A binder at this site faces mixed chemistry: helices and a loop present aromatic rings, aliphatic side chains and carboxylates close together, so covering the nonpolar surface risks burying polar groups without partners. The target was a pectinesterase inhibitor domain-containing protein from Brassicales, possibly one domain of it, and the binder was a nanobody. Every structure and binding verdict here came from calculation, not experiment.

Target sequence: MSSSITVSLIFFLLSLGSTSSLPSKRSGYVQNACSVTHYQNLCVQSLAPFSSVAKNSPSKWARAGVSVAISDNKDVLRSLLRMRRSAFGKRDRVALSDCRELLQDSLDNLHKSLAVLRTLRAGEFQEQMSDLATWLSTALTDKDTCLDGFEKTSAKSAMVRMIRRRVTTSMYMSSISLALLNKLAANGL

Starting nanobody: QVQLQESGGGLVQAGGSLRLSCAASGRTKSIFFMGWFRQAPGKEREFVATVDKYGGGTVYADFVKGRFTLSRDNAKNMVYLQMNSLKPEDTAVYYCGASSKFDTSITPGYYDYWGQGTQVTVSS

Predicted structure:
Amino acid sequence: MSSSITVSLIFFLLSLGSTSSLPSKRSGYVQNACSVTHYQNLCVQSLAPFSSVAKNSPSKWARAGVSVAISDNKDVLRSLLRMRRSAFGKRDRVALSDCRELLQDSLDNLHKSLAVLRTLRAGEFQEQMSDLATWLSTALTDKDTCLDGFEKTSAKSAMVRMIRRRVTTSMYMSSISLALLNKLAANGL
Amino acid sequence: QVQLQESGGGLVQAGGSLRLSCAASGRTKSIFFMGWFRQAPGKEREFVATVDKYGGGTVYADFVKGRFTLSRDNAKNMVYLQMNSLKPEDTAVYYCGASSKFDTSITPGYYDYWGQGTQVTVSS
């Protein structure tokens, strides 16, 4: 079971197969899966590569969501760790330090979630869904807390704006993953 | 506890505009989604528009078709619905909703707090 997907792609539309104006079957799978989240465009864009594998499987869509959330969280955390504290005022330096810790805690919760999603068992399913809901909610809340730590007047700082943009997108990936988990929980194994 | 108070409803001619406002008070830091739903007599409450705490996730019902614009001002704890090109079928009680949940924004059952509603009547 391979789930390695490179996100950095430039898509060129080829017109050679334009014999139909209908969406491809692959496009319909991801759109249907993403119908449960507030962030439908981000969901579709991020998870479209998983369509041929996940199809109509709620568990495979939940795994895909968490996998993409992990990859994004790692990238954001790397960016935060490379920022120079001297570029920030006193209060925002504390916020940056807190945010690094929160993004690490978020990543730990996402890793635990992926591990369980790969080992779902019918006899443990209810407990597994409860643990996953807790961990994905924690991963999201960690990012919300990170964002709340920065001063409102810091919105003029290019560095703070970049932090807000990157962490907000990462938080949205956690929200997407939680919505896909709730669909799995409602569906059953 | 969160309290929501709507304002700005009224009677307007078809093609006209209204701006609805919703003021949130109380423990507002926990609110993640805010938005508008509407209910015509004899119908169930239906999704109109919602926005997240950070402004990047605004979602509109298909029937809006660009006629309505939702905005949120966290500093004032306000959400606004600018309604343009109003049609008689937009006639309903409009409810402001707020949710502390993160997973869905378009289902009324997930909203923790509601205002009492404001009537919008669009005459032909």

Residues are numbered sequentially along each chain, with no antibody numbering scheme. Replacements were always in the nanobody, and each step was built on and compared with the running best, initially the starting design.

The first step put glycine in place of Asp52, histidine in place of Tyr54 and tyrosine in place of Gly57, all in CDR2. On the target, Asp52 had hydrogen-bonded to Tyr39 and Tyr172, Tyr54 to Asp144 while lying against Leu147 and Met171, and the Gly57 backbone to His38. Computed binding went down sharply, and the variant was dropped. No reliable pose emerged, perhaps because glycine cannot supply the carboxylate that paired with both tyrosines.

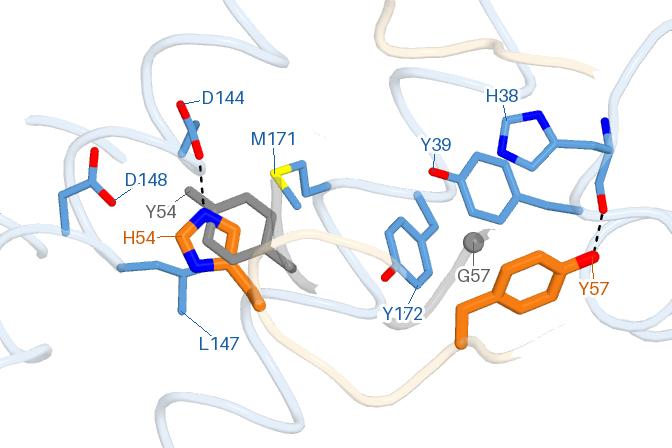
Histidine in place of Tyr54 and tyrosine in place of Gly57 near target His38, Asp144 and Met171, with old side chains gray, new ones orange and target residues blue. Only one of the repeated predictions is pictured each time, with dashes for its possible hydrogen bonds; only those that persist from model to model count as bonds in the text.

Next came tryptophan in place of Asp52, with tyrosine in place of both Gly57 and Lys53, which had formed a salt bridge with target Asp144. The variant scored far below the running best and was set aside. Its placement was uncertain; three added rings may have crowded a region that had relied on polar pairing.

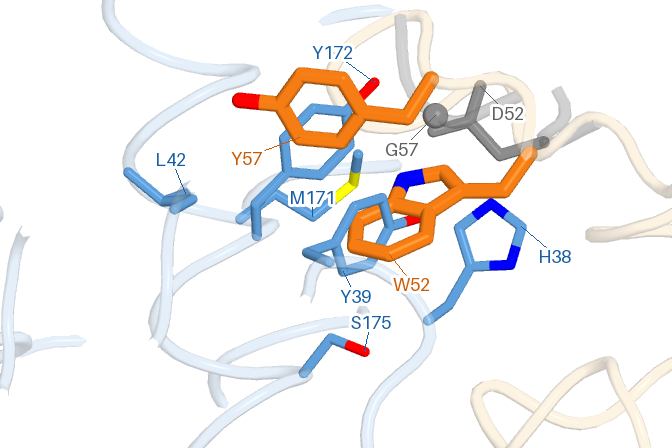
Tryptophan in place of Asp52 and tyrosine in place of Gly57, laid onto the earlier pose near target His38, Tyr39 and Tyr172.

The third step introduced tyrosine in place of Phe32, threonine in place of Phe33 and glutamine in place of Val51. The two CDR1 rings had rested on target Met171 and on His38 and Tyr39, respectively, while Val51 only grazed His38. The calculation strongly disfavored the set, and it was not kept. No dependable complex was modelled, though lost aromatic packing at position 33 was a plausible cause.

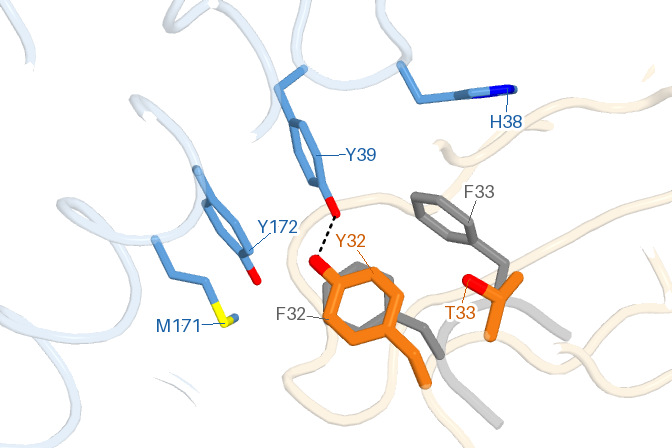
Tyrosine in place of Phe32 and threonine in place of Phe33 beside target His38, Tyr39 and Met171.

Lysine in place of the marginally contacting Val51 was then paired with tyrosine in place of Asp52, the partner of the two target tyrosines. This was predicted to impair binding severely, so the starting design stayed. The pose was unresolved, but a phenol is bulkier than a carboxylate and a poorer hydrogen-bond acceptor, which may have mattered.

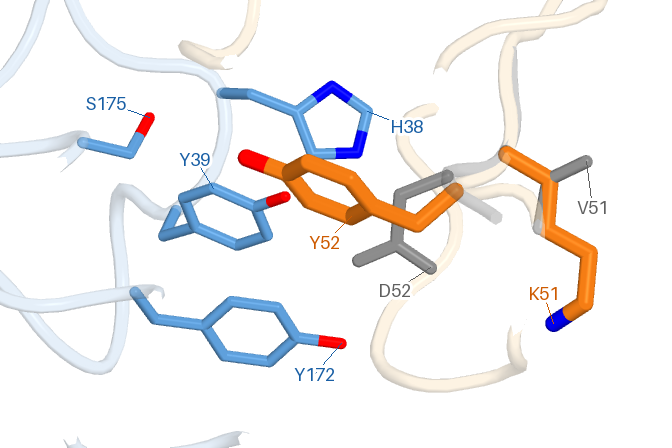
Tyrosine in place of Asp52 and lysine in place of Val51, laid onto the earlier pose near target Tyr39 and Tyr172.

In CDR3, the fifth step put tyrosine in place of Phe102 and serine in place of Thr107. Phe102 had leaned on target Leu140, with a backbone hydrogen bond to Ser175; Thr107 had no lasting contact. Computed binding went up, and this became the running best. Tyr102 still lay on Leu140 and now hydrogen-bonded to Asp144, while Ser107 made no steady contact. The added hydroxyl probably helped, although binder Phe33 lost touch with target Tyr39, and binder Ser105 with His38.

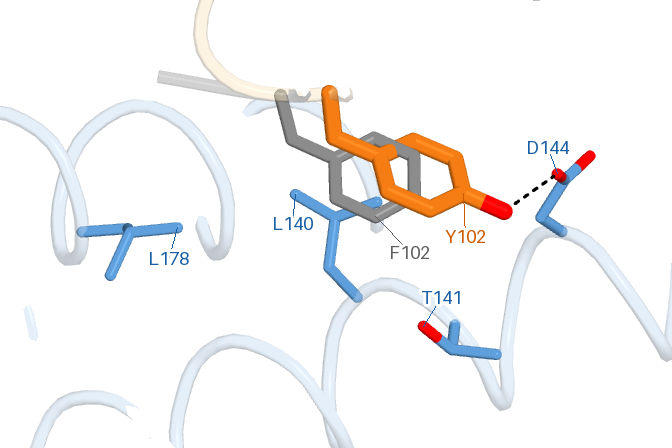
Tyrosine in place of Phe102 among target Leu140, Thr141 and Asp144.

The sixth step combined glycine in place of Asp52, still bonded to both target tyrosines, with alanine in place of Val59, which had touched target His38. The variant was predicted to bind far more weakly and was discarded. It had no trustworthy pose, and both replacements removed atoms that had met the target, a likely cost.

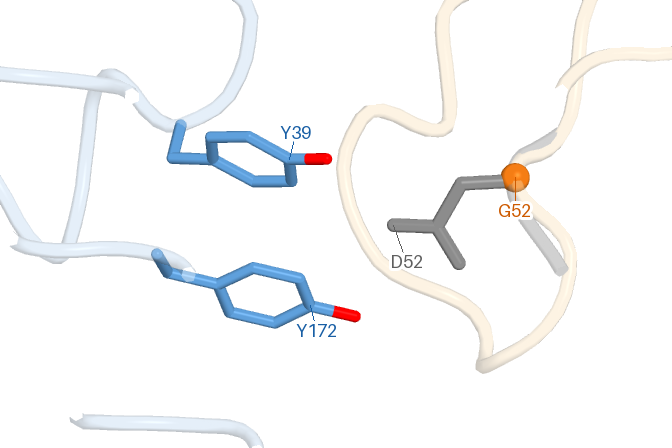
Glycine in place of Asp52, laid onto the earlier pose beside target Tyr39 and Tyr172.

Serine in place of Asp52 followed, with valine in place of Gly56, whose backbone had hydrogen-bonded to target Tyr172. The pair scored well below the running best, which stood. No clear pose formed. Serine may be too short to reach both tyrosines, and valine may resist a backbone shape that glycine allows.

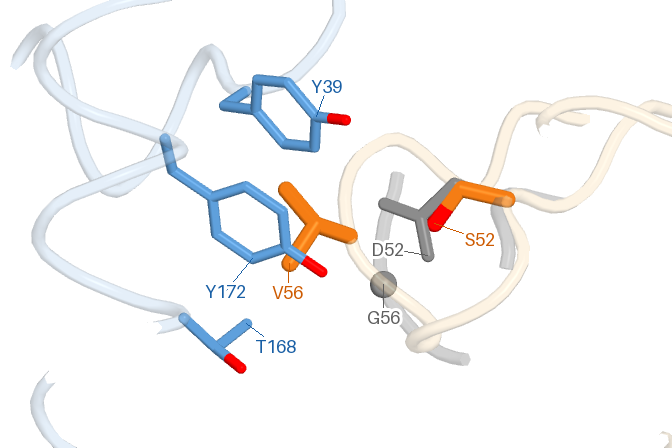
Valine in place of Gly56 and serine in place of Asp52, laid onto the earlier pose near target Tyr39 and Tyr172.

The eighth step again used serine in place of Asp52, now with glutamate in place of Gly56 and tyrosine in place of Phe32, the ring on target Met171. Computed binding fell steeply, and nothing was carried forward. The complex could not be placed reliably; a carboxylate at position 56 apparently did not make up for the one removed from 52.

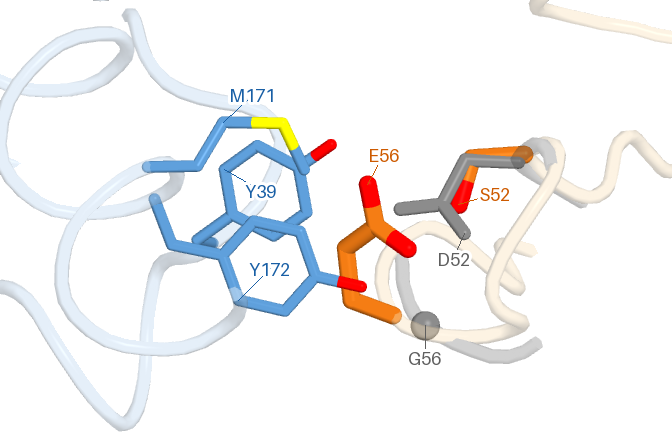
Glutamate in place of Gly56 and serine in place of Asp52, laid onto the earlier pose near target Tyr39, Met171 and Tyr172.

Tyrosine in place of Phe32 was next joined by glutamate in place of Tyr102, which had contacted target Leu140 and Asp144. The combination was heavily disfavored by the calculation and was dropped. With no credible pose, the contacts could not show which replacement was responsible.

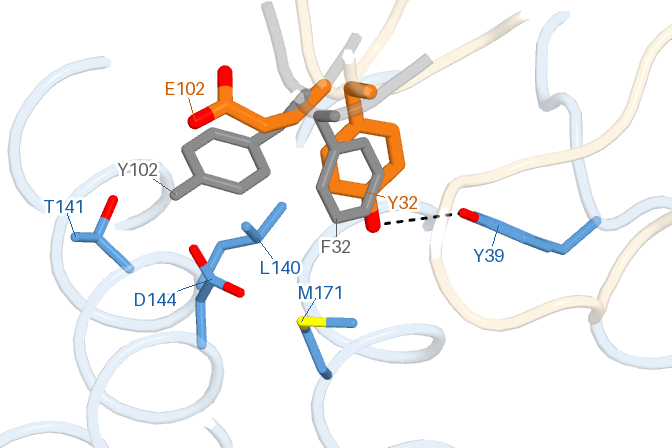
Glutamate in place of Tyr102 and tyrosine in place of Phe32, with target Leu140, Asp144 and Met171.

The tenth step put aspartate in place of that same Tyr102, asparagine in place of Ser105 and phenylalanine in place of Tyr111; the latter two CDR3 residues had lacked steady contacts. These replacements were predicted to improve binding and entered the running best. The pose shifted. Asp102 hydrogen-bonded to target Ser137, Asn105 to Asn182 and the Ala179 backbone, and Phe111 settled against His38. Binder Thr50 also engaged His38 and Phe33 regained Tyr39, while Tyr54 left target Thr168 and Gly56 lost its bond to Tyr172. The gain probably reflected this broad rearrangement, and no single replacement could be credited.

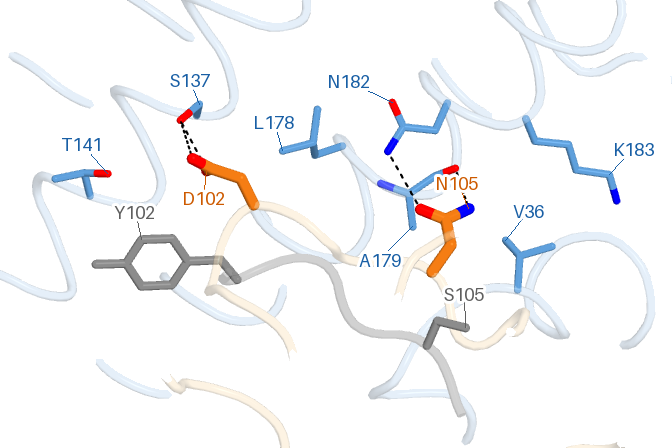
Aspartate in place of Tyr102 and asparagine in place of Ser105 near target Ser137, Ala179 and Asn182.

Then came leucine in place of Phe33, phenylalanine in place of Thr104 and threonine in place of Asn105. Phe33 had covered target His38 and Tyr39, and the other two had each hydrogen-bonded to Ala179 and Asn182, with Thr104 also touching Ser175 and Leu178. The variant scored far below the running best and was abandoned. Its pose was indeterminate; losing a flat ring and disturbing the polar contacts could both have contributed.

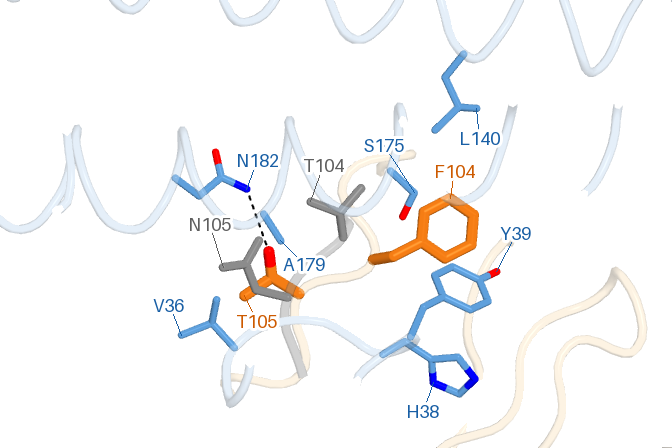
Phenylalanine in place of Thr104 and threonine in place of Asn105 near target Ser175, Ala179 and Asn182.

The twelfth step tried glutamate in place of Asp52, glutamine in place of Tyr54 and methionine in place of Phe111. On the target, these had contacted the tyrosine pair, the patch of Asp144, Leu147 and Met171, and His38, respectively. Much weaker binding was predicted, leaving the running best unchanged. No convincing pose appeared. Keeping the charge at 52 was not enough here, perhaps because its reach changed or because two rings were lost.

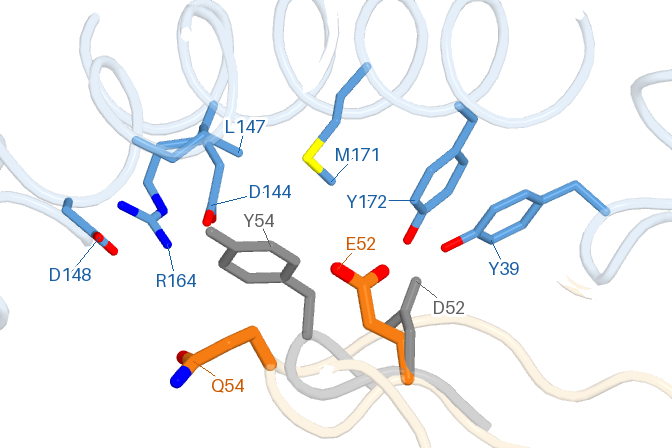
Glutamine in place of Tyr54 and glutamate in place of Asp52, laid onto the earlier pose near target Tyr39, Leu147, Met171 and Tyr172.

Phenylalanine in place of Tyr54 came next, with proline in place of Val59 and asparagine in place of Asp102. Tyr54 had donated a hydrogen bond to target Asp144, Val59 had touched His38 and Gln40, and Asp102 had bonded to Ser137. The calculation favored this variant, which became the running best. Phe54 kept the packing on Leu147 and Met171, and Pro59 kept valine's contacts. Asn102 lay on Leu140 and hydrogen-bonded to Asp144, and the binder's Asn105 backbone gained a bond to His38. The neutral amide plausibly suited the nearby acid and took over the role of the lost hydroxyl, though it was not tested alone.

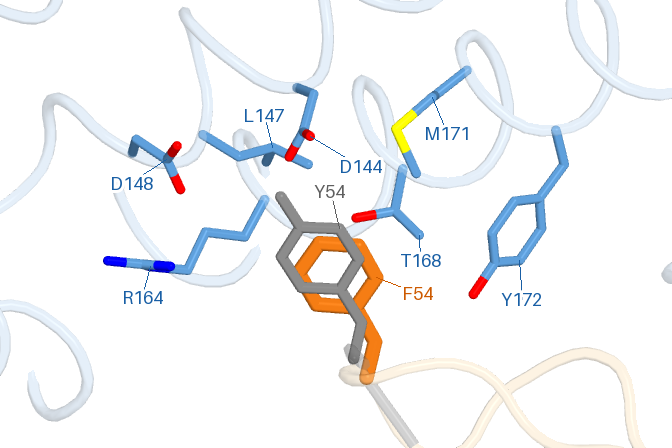
Phenylalanine in place of Tyr54 beside target Asp144, Leu147 and Met171.

The fourteenth step used leucine in place of Phe32, tyrosine in place of Phe33 and lysine in place of Pro59. All three had made packing contacts, with target Met171, with His38 and Tyr39, and with His38 and Gln40, respectively. Computed binding went down by a wide margin, and the set was rejected. The pose was unreliable, suggesting that these spots may tolerate little change in shape or polarity.

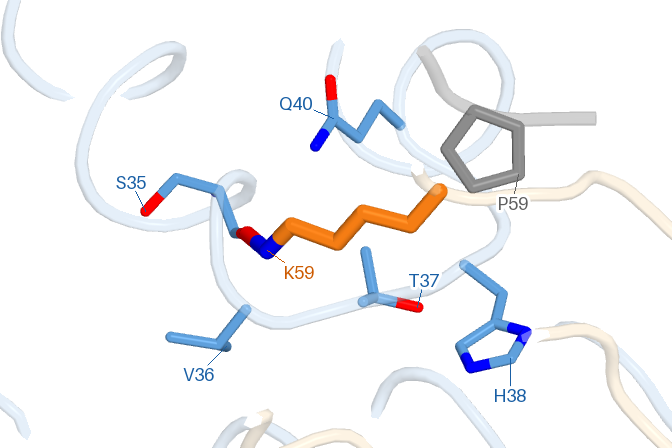
Lysine in place of Pro59 near target Thr37, His38 and Gln40.

Proline in place of Asp52, glutamine in place of Lys53 and serine in place of Asn105 followed. Asp52 had held the target tyrosines, Lys53 had by now formed salt bridges with both Asp144 and Asp148, and the Asn105 backbone had bonded to His38. The replacements were predicted to impair binding greatly and were not retained. No settled pose was found, consistent with removing two charged anchors at once.

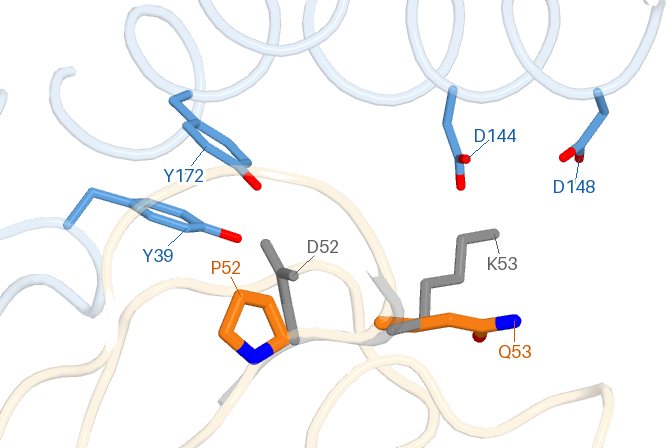
Proline in place of Asp52 and glutamine in place of Lys53, laid onto the earlier pose near target Tyr39, Asp144, Asp148 and Tyr172.

The sixteenth step placed proline in place of Gly56, lysine in place of Gly57 and glutamine in place of Tyr110. The glycines had only brushed target His38, Tyr39 and Tyr172, and Tyr110 had scarcely reached Asn182. This variant scored far below the running best and was dropped. It lacked a reliable pose, and such light contacts did not explain the loss; the glycines may matter for the shape of CDR2.

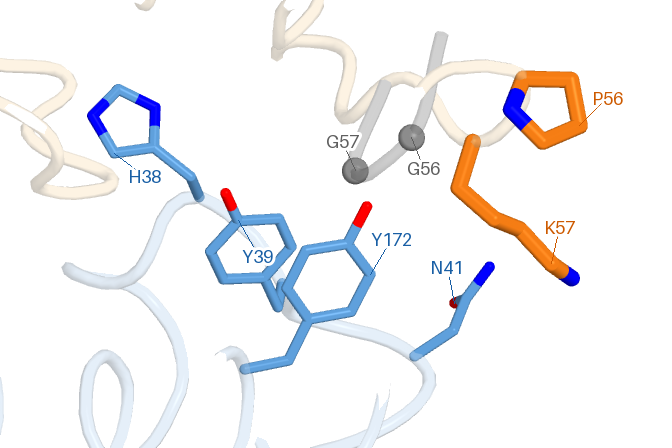
Lysine in place of Gly57 and proline in place of Gly56, laid onto the earlier pose near target His38, Tyr39 and Tyr172.

The overall best came from the thirteenth step and carried Phe54, Pro59, Asn102, Asn105, Ser107 and Phe111. It had a confidently modelled interface and was predicted to bind far more tightly than the starting design.

Final nanobody: QVQLQESGGGLVQAGGSLRLSCAASGRTKSIFFMGWFRQAPGKEREFVATVDKFGGGTPYADFVKGRFTLSRDNAKNMVYLQMNSLKPEDTAVYYCGASSKNDTNISPGYFDYWGQGTQVTVSS

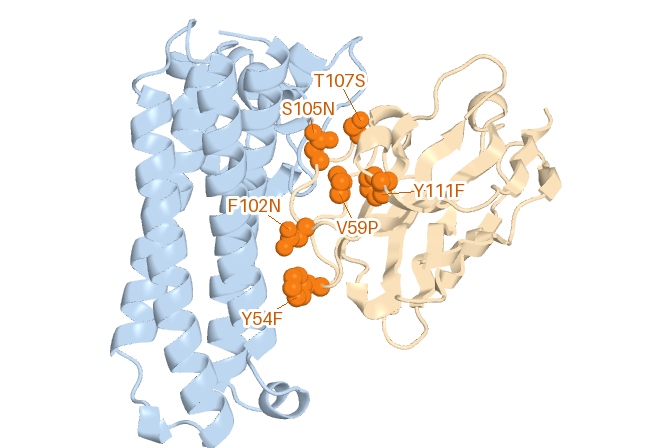
The whole final complex, with the target pale blue, the binder pale orange and side chains that differ from the start as orange spheres.

The predictions favored a binder that anchors CDR2 with a short carboxylate at position 52, between target Tyr39 and Tyr172, and a positive charge at 53, facing Asp144 and Asp148. They favored phenylalanines at 32 and 54 over the target's Met171 and Leu147 patch. Target His38 was best surrounded, by binder rings at 33 and 111, compact Pro59, and hydrogen bonds from Thr50, Thr104 and the Asn105 backbone. CDR3 accepted more change, ending with a neutral donor at 102 for target Asp144, Asp103 against Ser137, and Ile106 against Val36.

Every variant that replaced the binder's Asp52, Lys53, Phe32, Phe33, Gly56 or Gly57 was strongly disfavored. Those replacements always came with others, so individual blame remains an inference, but the calculations argued against removing these charges, altering the CDR1 rings or adding side chains to the two glycines.